A phenylalanine on a helix of Erysiphe profilin, an actin-binding protein, marked the site studied here, together with a tyrosine and several charged residues farther along the helix. The binder was a 124-residue nanobody. None of these designs was made or assayed, and all structures and binding effects were computed.

Target sequence: MSWQRALLGSGHVDLATIVGFEDQAIWASSKGFVPSADEIKEIISGLKQTNLDKLRVDGLYIAGERYVLTKSEDRTLIVRKGKEGVVIVKSKKAILIAHYNESMLATNCSFIVEGLADYLEKQGY

Starting nanobody: QVQLQESGGGLVQPGGSLRLSCAASGRTLPFLIDGWFRQAPGKGREFVASIGWFDGKTDYTDSVKGRFTISRDNAKNTMYLQMNNLKPEDTATYYCARSRSYSDTRDPEKYDHWGQGTQVTVSS

In silico complex, binder last:
């Protein structure tokens, strides 16, 4: 089972994309949930905490949709659009981008994505 | 709150088989590990088997390797323990459990939710 399918199978993530941190290549993605190259650069800047003021004003775009930054801490960004949102967690080599819909909770999505990030780091990723 | 309910226990002759089920119900919290433990009279809870969420990797205590198989059906939110070639020393109350931690999966103190247990008795 791929890591993207493990996120989706949790019941707390409905769309997921995994990006290589160094090359910004898409390792896996859900159909219709593919960030652009410019969006990936903004995500990385947010993860490095180098553009948070800009993100708080402009929002973060992912696959063409605008989200509002609600949390930035350590290796994690959480952004929201109404009752749905996206949890973004960086591992050593990957950026995990997981969307949760209106029937899901950000905290449960975050737990699964953070768990996968920890698992990947133990595997060297 | 997740509620775990075991079923499938019973009385069986040595060499027989049983399939235990662990159904999860109620409002779900995410978890990372499913496990089976057992407890014989006068003993602590002993690790039997575990299965990981992200990789499906299984682990077994030595005394059940090759005889027991853990599996999971995510669509039914149900975990199973297939027990073959049962021996009298397998007699115990079997508990399913869930952990939110990927480390120390053989340690019962790392499991946050437990079922009520199902009795397995292997009698010659």
């Amino acid at each position: 089972m791929s890591w993207q399918r493990a996120l989706l199978g949790s019941g707390h993530v409905d769309l997921a994309t995994i990006v290589g941190f160094e090359d910004q290549a898409i390792w896996a993605s859900s159909k219709g949930f593919v960030p652009s190259a410019d969006e990936i650069k903004e995500i990385i800047s947010g993860l490095k905490q180098t553009n948070l003021d800009k993100l708080r004003v402009d929002g973060l775009y992912i696959a063409g949709e605008r989200y509002v930054l609600t949390k930035s801490e350590d290796r994690t960004l959480i952004v929201r659009k109404g009752k749905e949102g996206v949890v973004i967690v960086k591992s050593k080599k990957a950026i995990l981008i997981a969307h949760y819909n209106e029937s899901m909770l950000a905290t449960n999505c975050s737990f699964i994505v953070e768990g996968l990030a920890d698992y990947l780091e133990k595997q060297g990723y | 709150q997740v509620q775990l309910q075991e079923s499938g226990g019973g009385l069986v002759q040595p060499g027989g088989s049983l399939r235990l089920s662990c159904a999860a119900s109620g409002r779900t919290l995410p978890f990372l590990i499913d496990g089976w433990f057992r407890q014989a009279p006068g003993k602590g809870r002993e690790f039997v088997a575990s299965i990981g969420w992200f990789d499906g990797k299984t682990d077994y205590t030595d005394s059940v390797k090759g005889r027991f198989t853990i599996s999971r059906d995510n669509a039914k939110n149900t975990m199973y323990l297939q027990m073959n070639n049962l021996k009298p020393e397998d007699t115990a109350t079997y508990y399913c459990a869930r952990s939110r931690s990927y480390s120390d999966t053989r340690d019962p103190e790392k499991y946050d939710h437990w079922g009520q247990g199902t009795q397995v008795t292997v009698s010659s």

Residues were numbered sequentially along each chain, without an antibody scheme. Every change was made in the binder, on the best design so far, called the current lead.

The first candidate combined Pro30Leu and Phe31Met in CDR1. Pro30 had rested against target His12, Asn108, Phe111 and Ile112, while Phe31 only grazed the last two. Set against the starting design, its predicted binding was far inferior. No reliable pose emerged. Losing proline's rigid ring may have loosened the loop, although the two effects could not be separated.

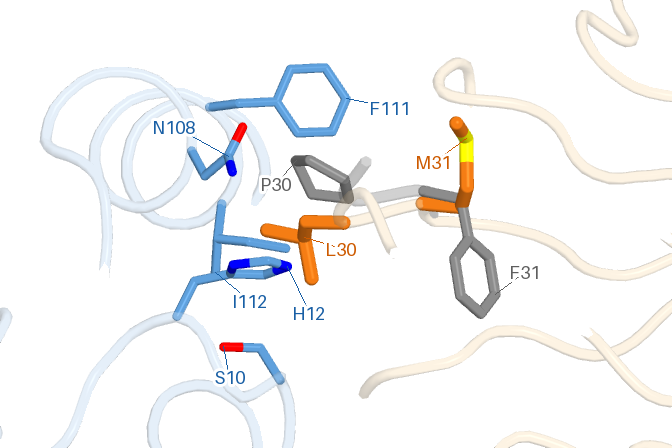
Pro30Leu and Phe31Met are overlaid on the earlier pose, with old side chains gray, new ones orange, and target Ser10, His12, Asn108, Phe111 and Ile112 blue. Each close-up shows one of several predicted models, with close polar atoms joined by dashes; the discussion ignores those that don't recur across predictions.

Phe31Trp came with Arg100Glu in CDR3, where the arginine had lain against target Phe111. With these installed, the nanobody was predicted to be a much poorer binder. It could not be placed with confidence. Arginine can lie along an aromatic ring, an interaction that glutamate would probably reproduce poorly.

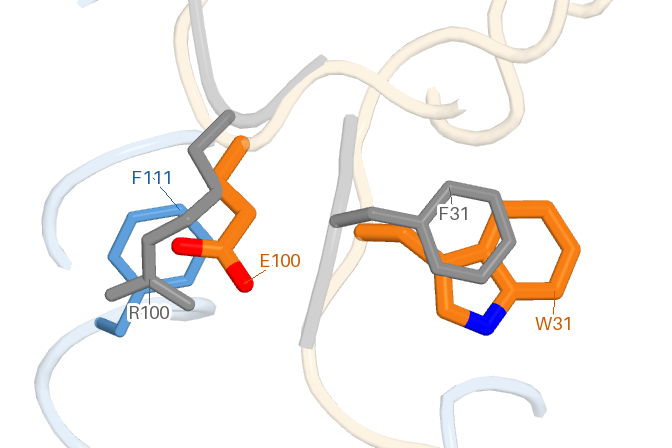
Phe31Trp and Arg100Glu are overlaid on the earlier pose beside target Phe111.

Phe31Asp was paired with Phe54Ser in CDR2. Phe54 had nestled among target Ala6, Ile112, Gly115, Leu116 and Tyr119. Put simply, the pair was expected to make the binder stick far less tightly. The pose was uncertain, but a small polar serine would plausibly leave this hydrophobic patch unfilled.

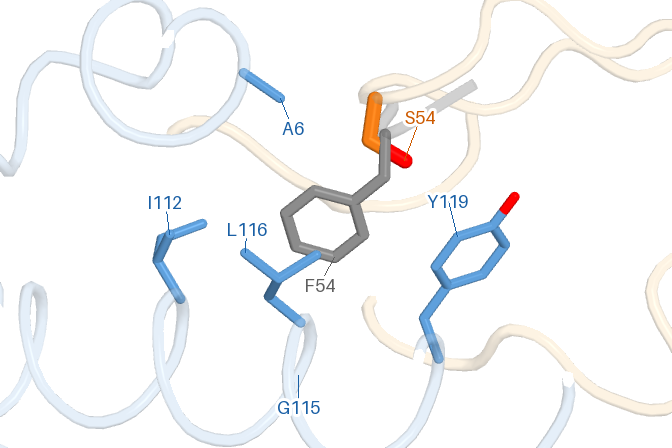
Phe54Ser is overlaid on the earlier pose among target Ala6, Ile112, Gly115, Leu116 and Tyr119.

Trp53Tyr and Tyr102Leu followed. In CDR2, Trp53 had hydrogen-bonded to the backbone of target Ala6 and covered Gly9 and Ser10; in CDR3, Tyr102 had leaned on target Tyr119. After these changes, the modelled binder held on more tightly, and it became the current lead. Tyr53 hydrogen-bonded to the target backbone at Ala6, Gly9 and Ser10 and reached Ile112. Leu102 kept the Tyr119 contact, and binder Leu32, already against target Phe111, gained Gly115. Either the added hydrogen bonds or better packing could have helped.

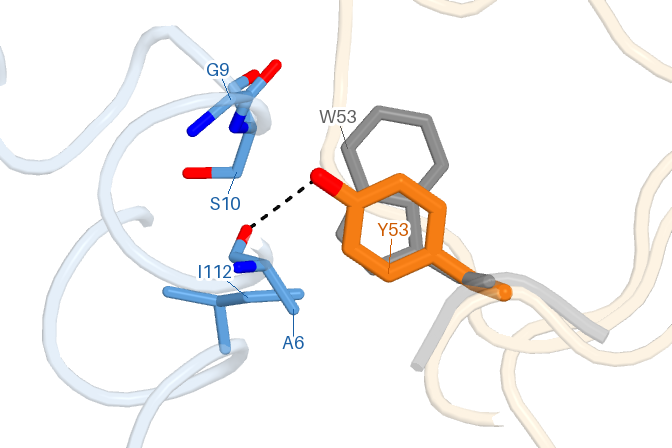
Trp53Tyr is shown with target Ala6, Gly9, Ser10 and Ile112.

Pro30Arg and Arg100Thr replaced two residues that both touched target Phe111. They left the nanobody a far weaker binder in the prediction. The pose shifted: Arg30 met target Phe111 and Glu114 and formed a salt bridge with Asp118, but lay near the target's like-charged Arg75. Thr100 made a backbone hydrogen bond with target Lys122, and binder Thr28 gained contacts. However, binder Leu32 lost its packing and Tyr53 its bond to target Ala6, losses that apparently outweighed the gains.

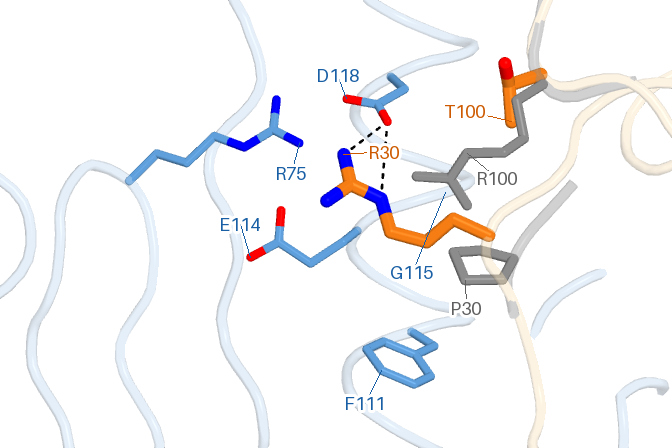
Pro30Arg and Arg100Thr are shown near target Arg75, Phe111, Glu114 and Asp118, with the old binder laid onto the new pose.

Leu29Met and Leu102Phe altered a CDR1 residue that brushed target His12 and Asn108, and the CDR3 residue against target Tyr119. The computed grip neither tightened nor loosened appreciably, and the current lead was kept. Met29 skimmed His12, Phe102 still met Tyr119, and binder Tyr53 lost target Ile112. Position 102 seemed to accept either hydrophobic side chain.

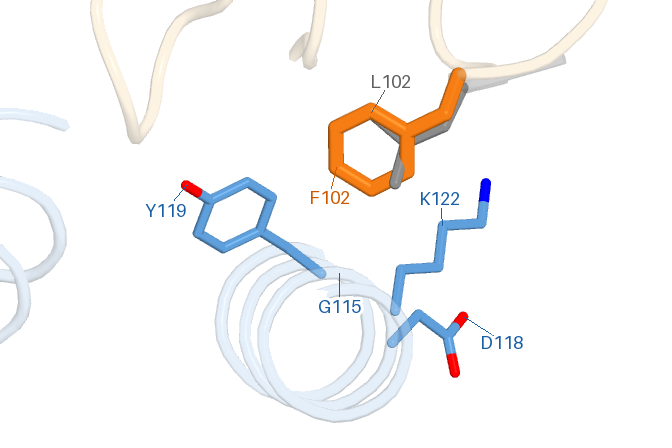
Leu102Phe is shown with target Gly115, Asp118, Tyr119 and Lys122.

Leu29Glu changed the same peripheral residue, while Tyr53Trp removed the tyrosine bonded to the target backbone at Ala6, Gly9 and Ser10. Compared with the current lead, predicted binding was superior, and both changes were carried forward. Trp53 resumed its original contacts, and Glu29 only grazed target His12. The contacts did not explain the gain, but it cautioned against crediting the earlier improvement to tyrosine's hydrogen bonds.

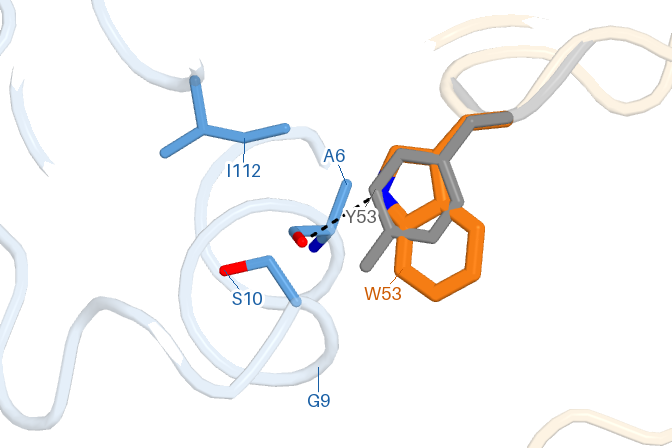
Tyr53Trp is shown with target Ala6, Gly9, Ser10 and Ile112.

Pro30Ala and Leu102Pro came next. In the current lead, Pro30 touched target His12, Asn108 and Phe111, and Leu102 touched target Asp118 and Tyr119. With both installed, the nanobody was predicted to be an inferior binder. Ala30 kept proline's partners and added Ile112 and a backbone hydrogen bond to Asn108, but Pro102 made no lasting contact. Hydrogen bonds from binder Thr28 to target His12 and from binder Asp55 to target Tyr119 also disappeared. Proline may have distorted CDR3, though its effect was not isolated.

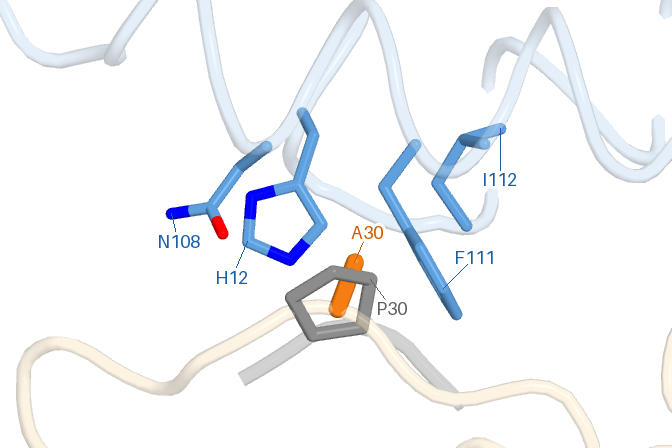
Pro30Ala is shown with target His12, Asn108, Phe111 and Ile112.

Phe54Asp and Leu102Pro replaced two residues that both lay against target Tyr119. In short, they were predicted to make the binder stick much less tightly. No dependable pose was found. Burying aspartate near target Ile112 and Leu116 would probably be costly, because a charge must shed water to enter such a patch.

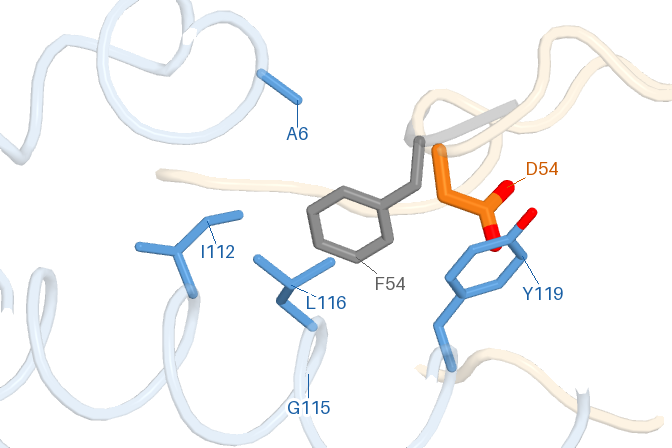
Phe54Asp is overlaid on the earlier pose among target Ala6, Ile112, Gly115, Leu116 and Tyr119.

Phe54Ala and Leu102Glu altered the same two neighbours of target Tyr119. After these changes, the binder was expected to hold on far more loosely than the current lead. Its placement was unresolved. Alanine may have left a gap, and glutamate may have been repelled by target Asp118.

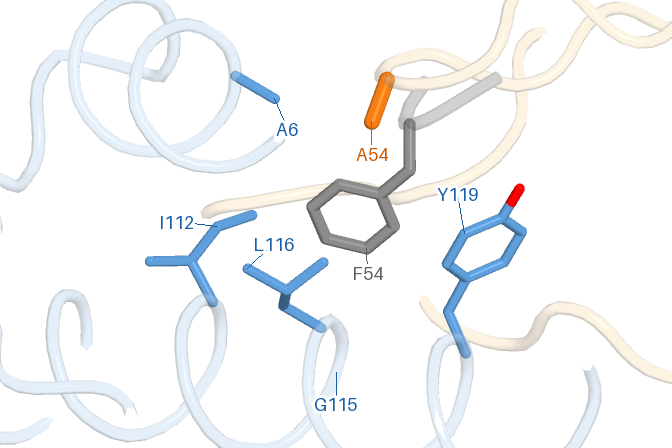
Phe54Ala is overlaid on the earlier pose among target Ala6, Ile112, Gly115, Leu116 and Tyr119.

Arg100Phe and Leu102Pro changed the CDR3 residues lying on target Phe111 and on Asp118 and Tyr119, respectively. The pair left a much weaker predicted binder, without a trustworthy pose. Any benefit from pairing aromatic rings seemed unable to offset the loss of arginine or the constraint of proline.

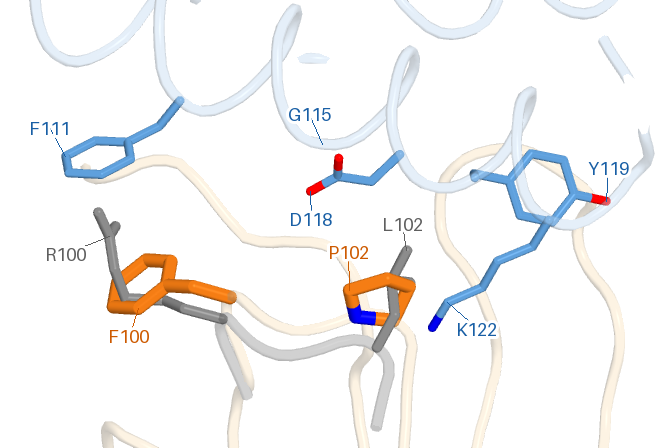
Arg100Phe and Leu102Pro are shown with target Phe111, Gly115, Asp118, Tyr119 and Lys122.

Pro30Leu and Phe54Leu replaced the proline beside target His12 and Phe111 and the ring spanning target Ala6 and Leu116. The modelled grip loosened greatly, and no pose was convincing. Leucine preserved hydrophobicity at position 54, so shape may also have mattered, but Pro30Leu could equally have caused the loss.

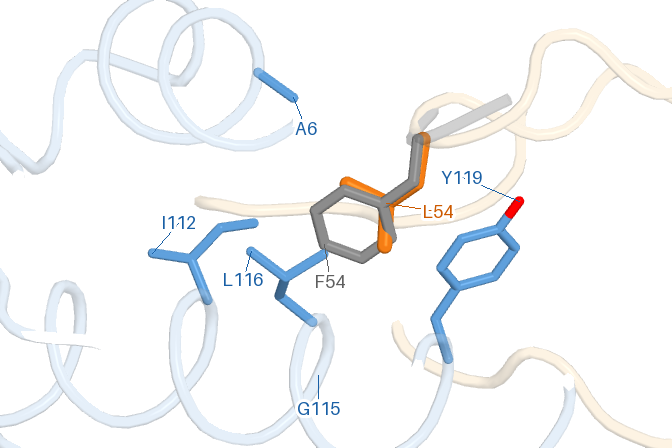
Phe54Leu is overlaid on the earlier pose among target Ala6, Ile112, Gly115, Leu116 and Tyr119.

Thr28Val and Arg100Trp involved a CDR1 residue with a backbone hydrogen bond to target His12, and the arginine on target Phe111. Set against the current lead, computed binding was far inferior. No reliable contacts could be assigned. Because valine could in principle retain a backbone bond, the bulky, uncharged tryptophan was the likelier cause.

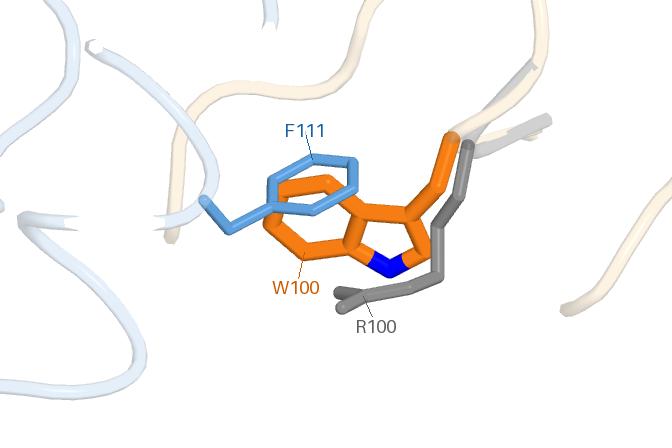
Arg100Trp is overlaid on the earlier pose beside target Phe111.

Phe54Glu and Leu102His exchanged the hydrophobic residues around target Tyr119. With these in place, the nanobody was predicted to be a far poorer binder. Its pose remained uncertain. Glutamate, although longer than aspartate, presumably faced the same penalty for burying a charge.

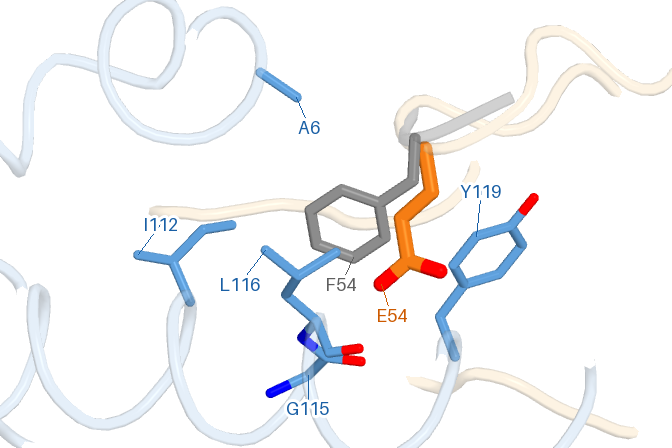
Phe54Glu is overlaid on the earlier pose among target Ala6, Ile112, Gly115, Leu116 and Tyr119.

Phe54Asn and Arg100Asp replaced the ring in the target's hydrophobic patch and the arginine on target Phe111. Put simply, the binder was expected to stick far less tightly. No credible pose resulted. Short polar side chains probably covered neither surface well.

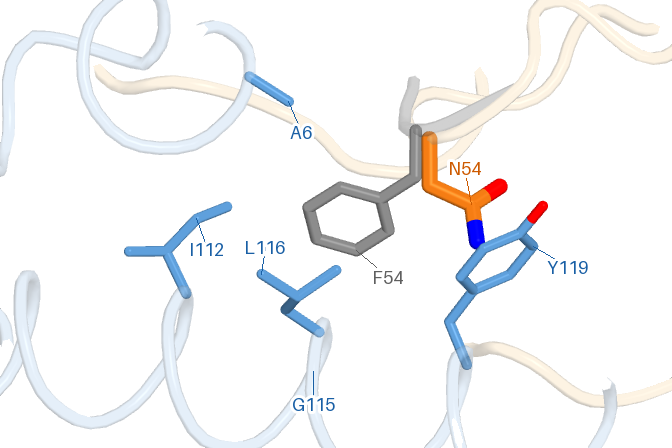
Phe54Asn is overlaid on the earlier pose among target Ala6, Ile112, Gly115, Leu116 and Tyr119.

Gly56Asp in CDR2 accompanied Ser103Asp in CDR3. Gly56 had made no persistent contact, and Ser103 had only brushed target Lys122. After these changes, the binder was predicted to hold on more tightly, and it became the current lead. Asp103 formed a salt bridge with Lys122, binder Leu102 gained packing on that lysine, and Asp56 still had no steady partner. The new charge pair was the likeliest explanation, though an indirect contribution from Asp56 remained possible.

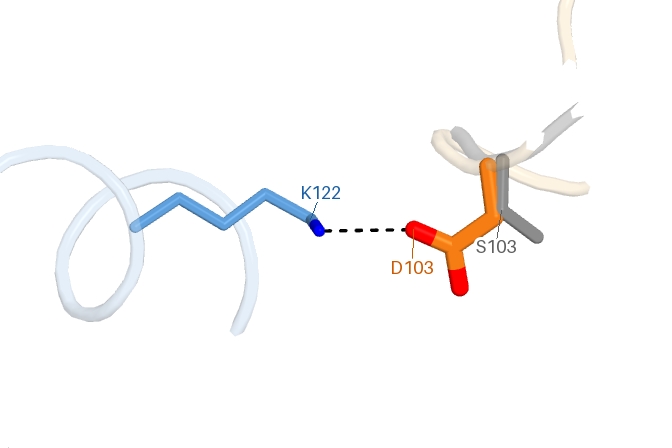
Ser103Asp is shown with target Lys122.

Arg100Phe and Leu102Pro were then applied to this lead, in which Arg100 touched target Phe111 and Leu102 touched target Asp118, Tyr119 and Lys122. They again left a far weaker binder in the calculation, with no reliable pose. The neighbouring Asp103 apparently could not compensate for the altered loop.

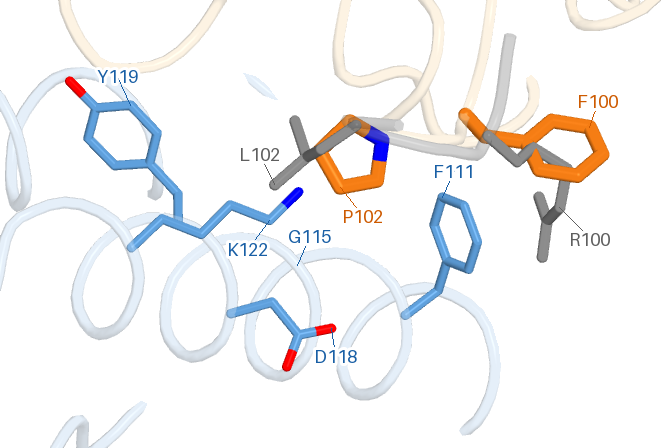
Arg100Phe and Leu102Pro are shown with target Phe111, Gly115, Asp118, Tyr119 and Lys122.

The best design overall carried Leu29Glu, Gly56Asp, Tyr102Leu and Ser103Asp, with tryptophan restored at position 53. Its predicted binding was far better than that of the starting nanobody, and its interface was modelled with moderate confidence.

Final sequence: QVQLQESGGGLVQPGGSLRLSCAASGRTEPFLIDGWFRQAPGKGREFVASIGWFDDKTDYTDSVKGRFTISRDNAKNTMYLQMNNLKPEDTATYYCARSRSLDDTRDPEKYDHWGQGTQVTVSS

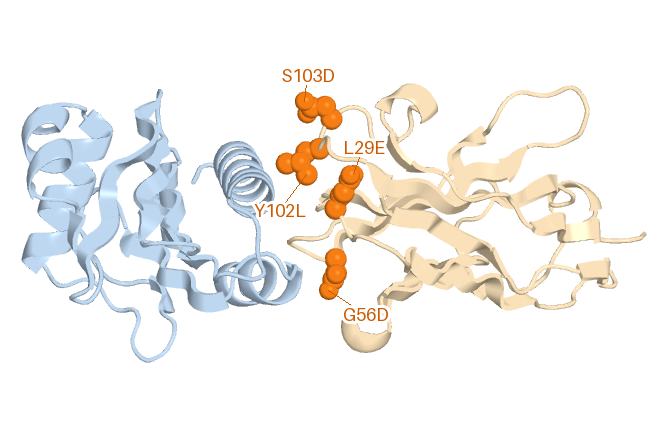
The final complex is shown with the target pale blue, the binder pale orange, and side chains that differ from the start as orange spheres.

The predictions favored a binder that covered the target's helical face with well-fitted, largely hydrophobic side chains. Binder Phe54 filled the patch around target Ile112 and Leu116, while compact Pro30, aliphatic Leu32 and long Arg100 surrounded target Phe111. Position 53 suited an aromatic hydrogen-bond donor facing the backbone of target Ala6, and position 102 suited leucine or phenylalanine against target Tyr119. Polar contacts completed the interface, with binder Thr28, Asp55 and Asp103 meeting target His12, Tyr119 and Lys122, respectively. The predictions disfavored replacing Phe54 or Arg100, enlarging residue 30, and placing proline or a polar glutamate or histidine at 102. Because all changes came in pairs, each of these preferences remained an inference.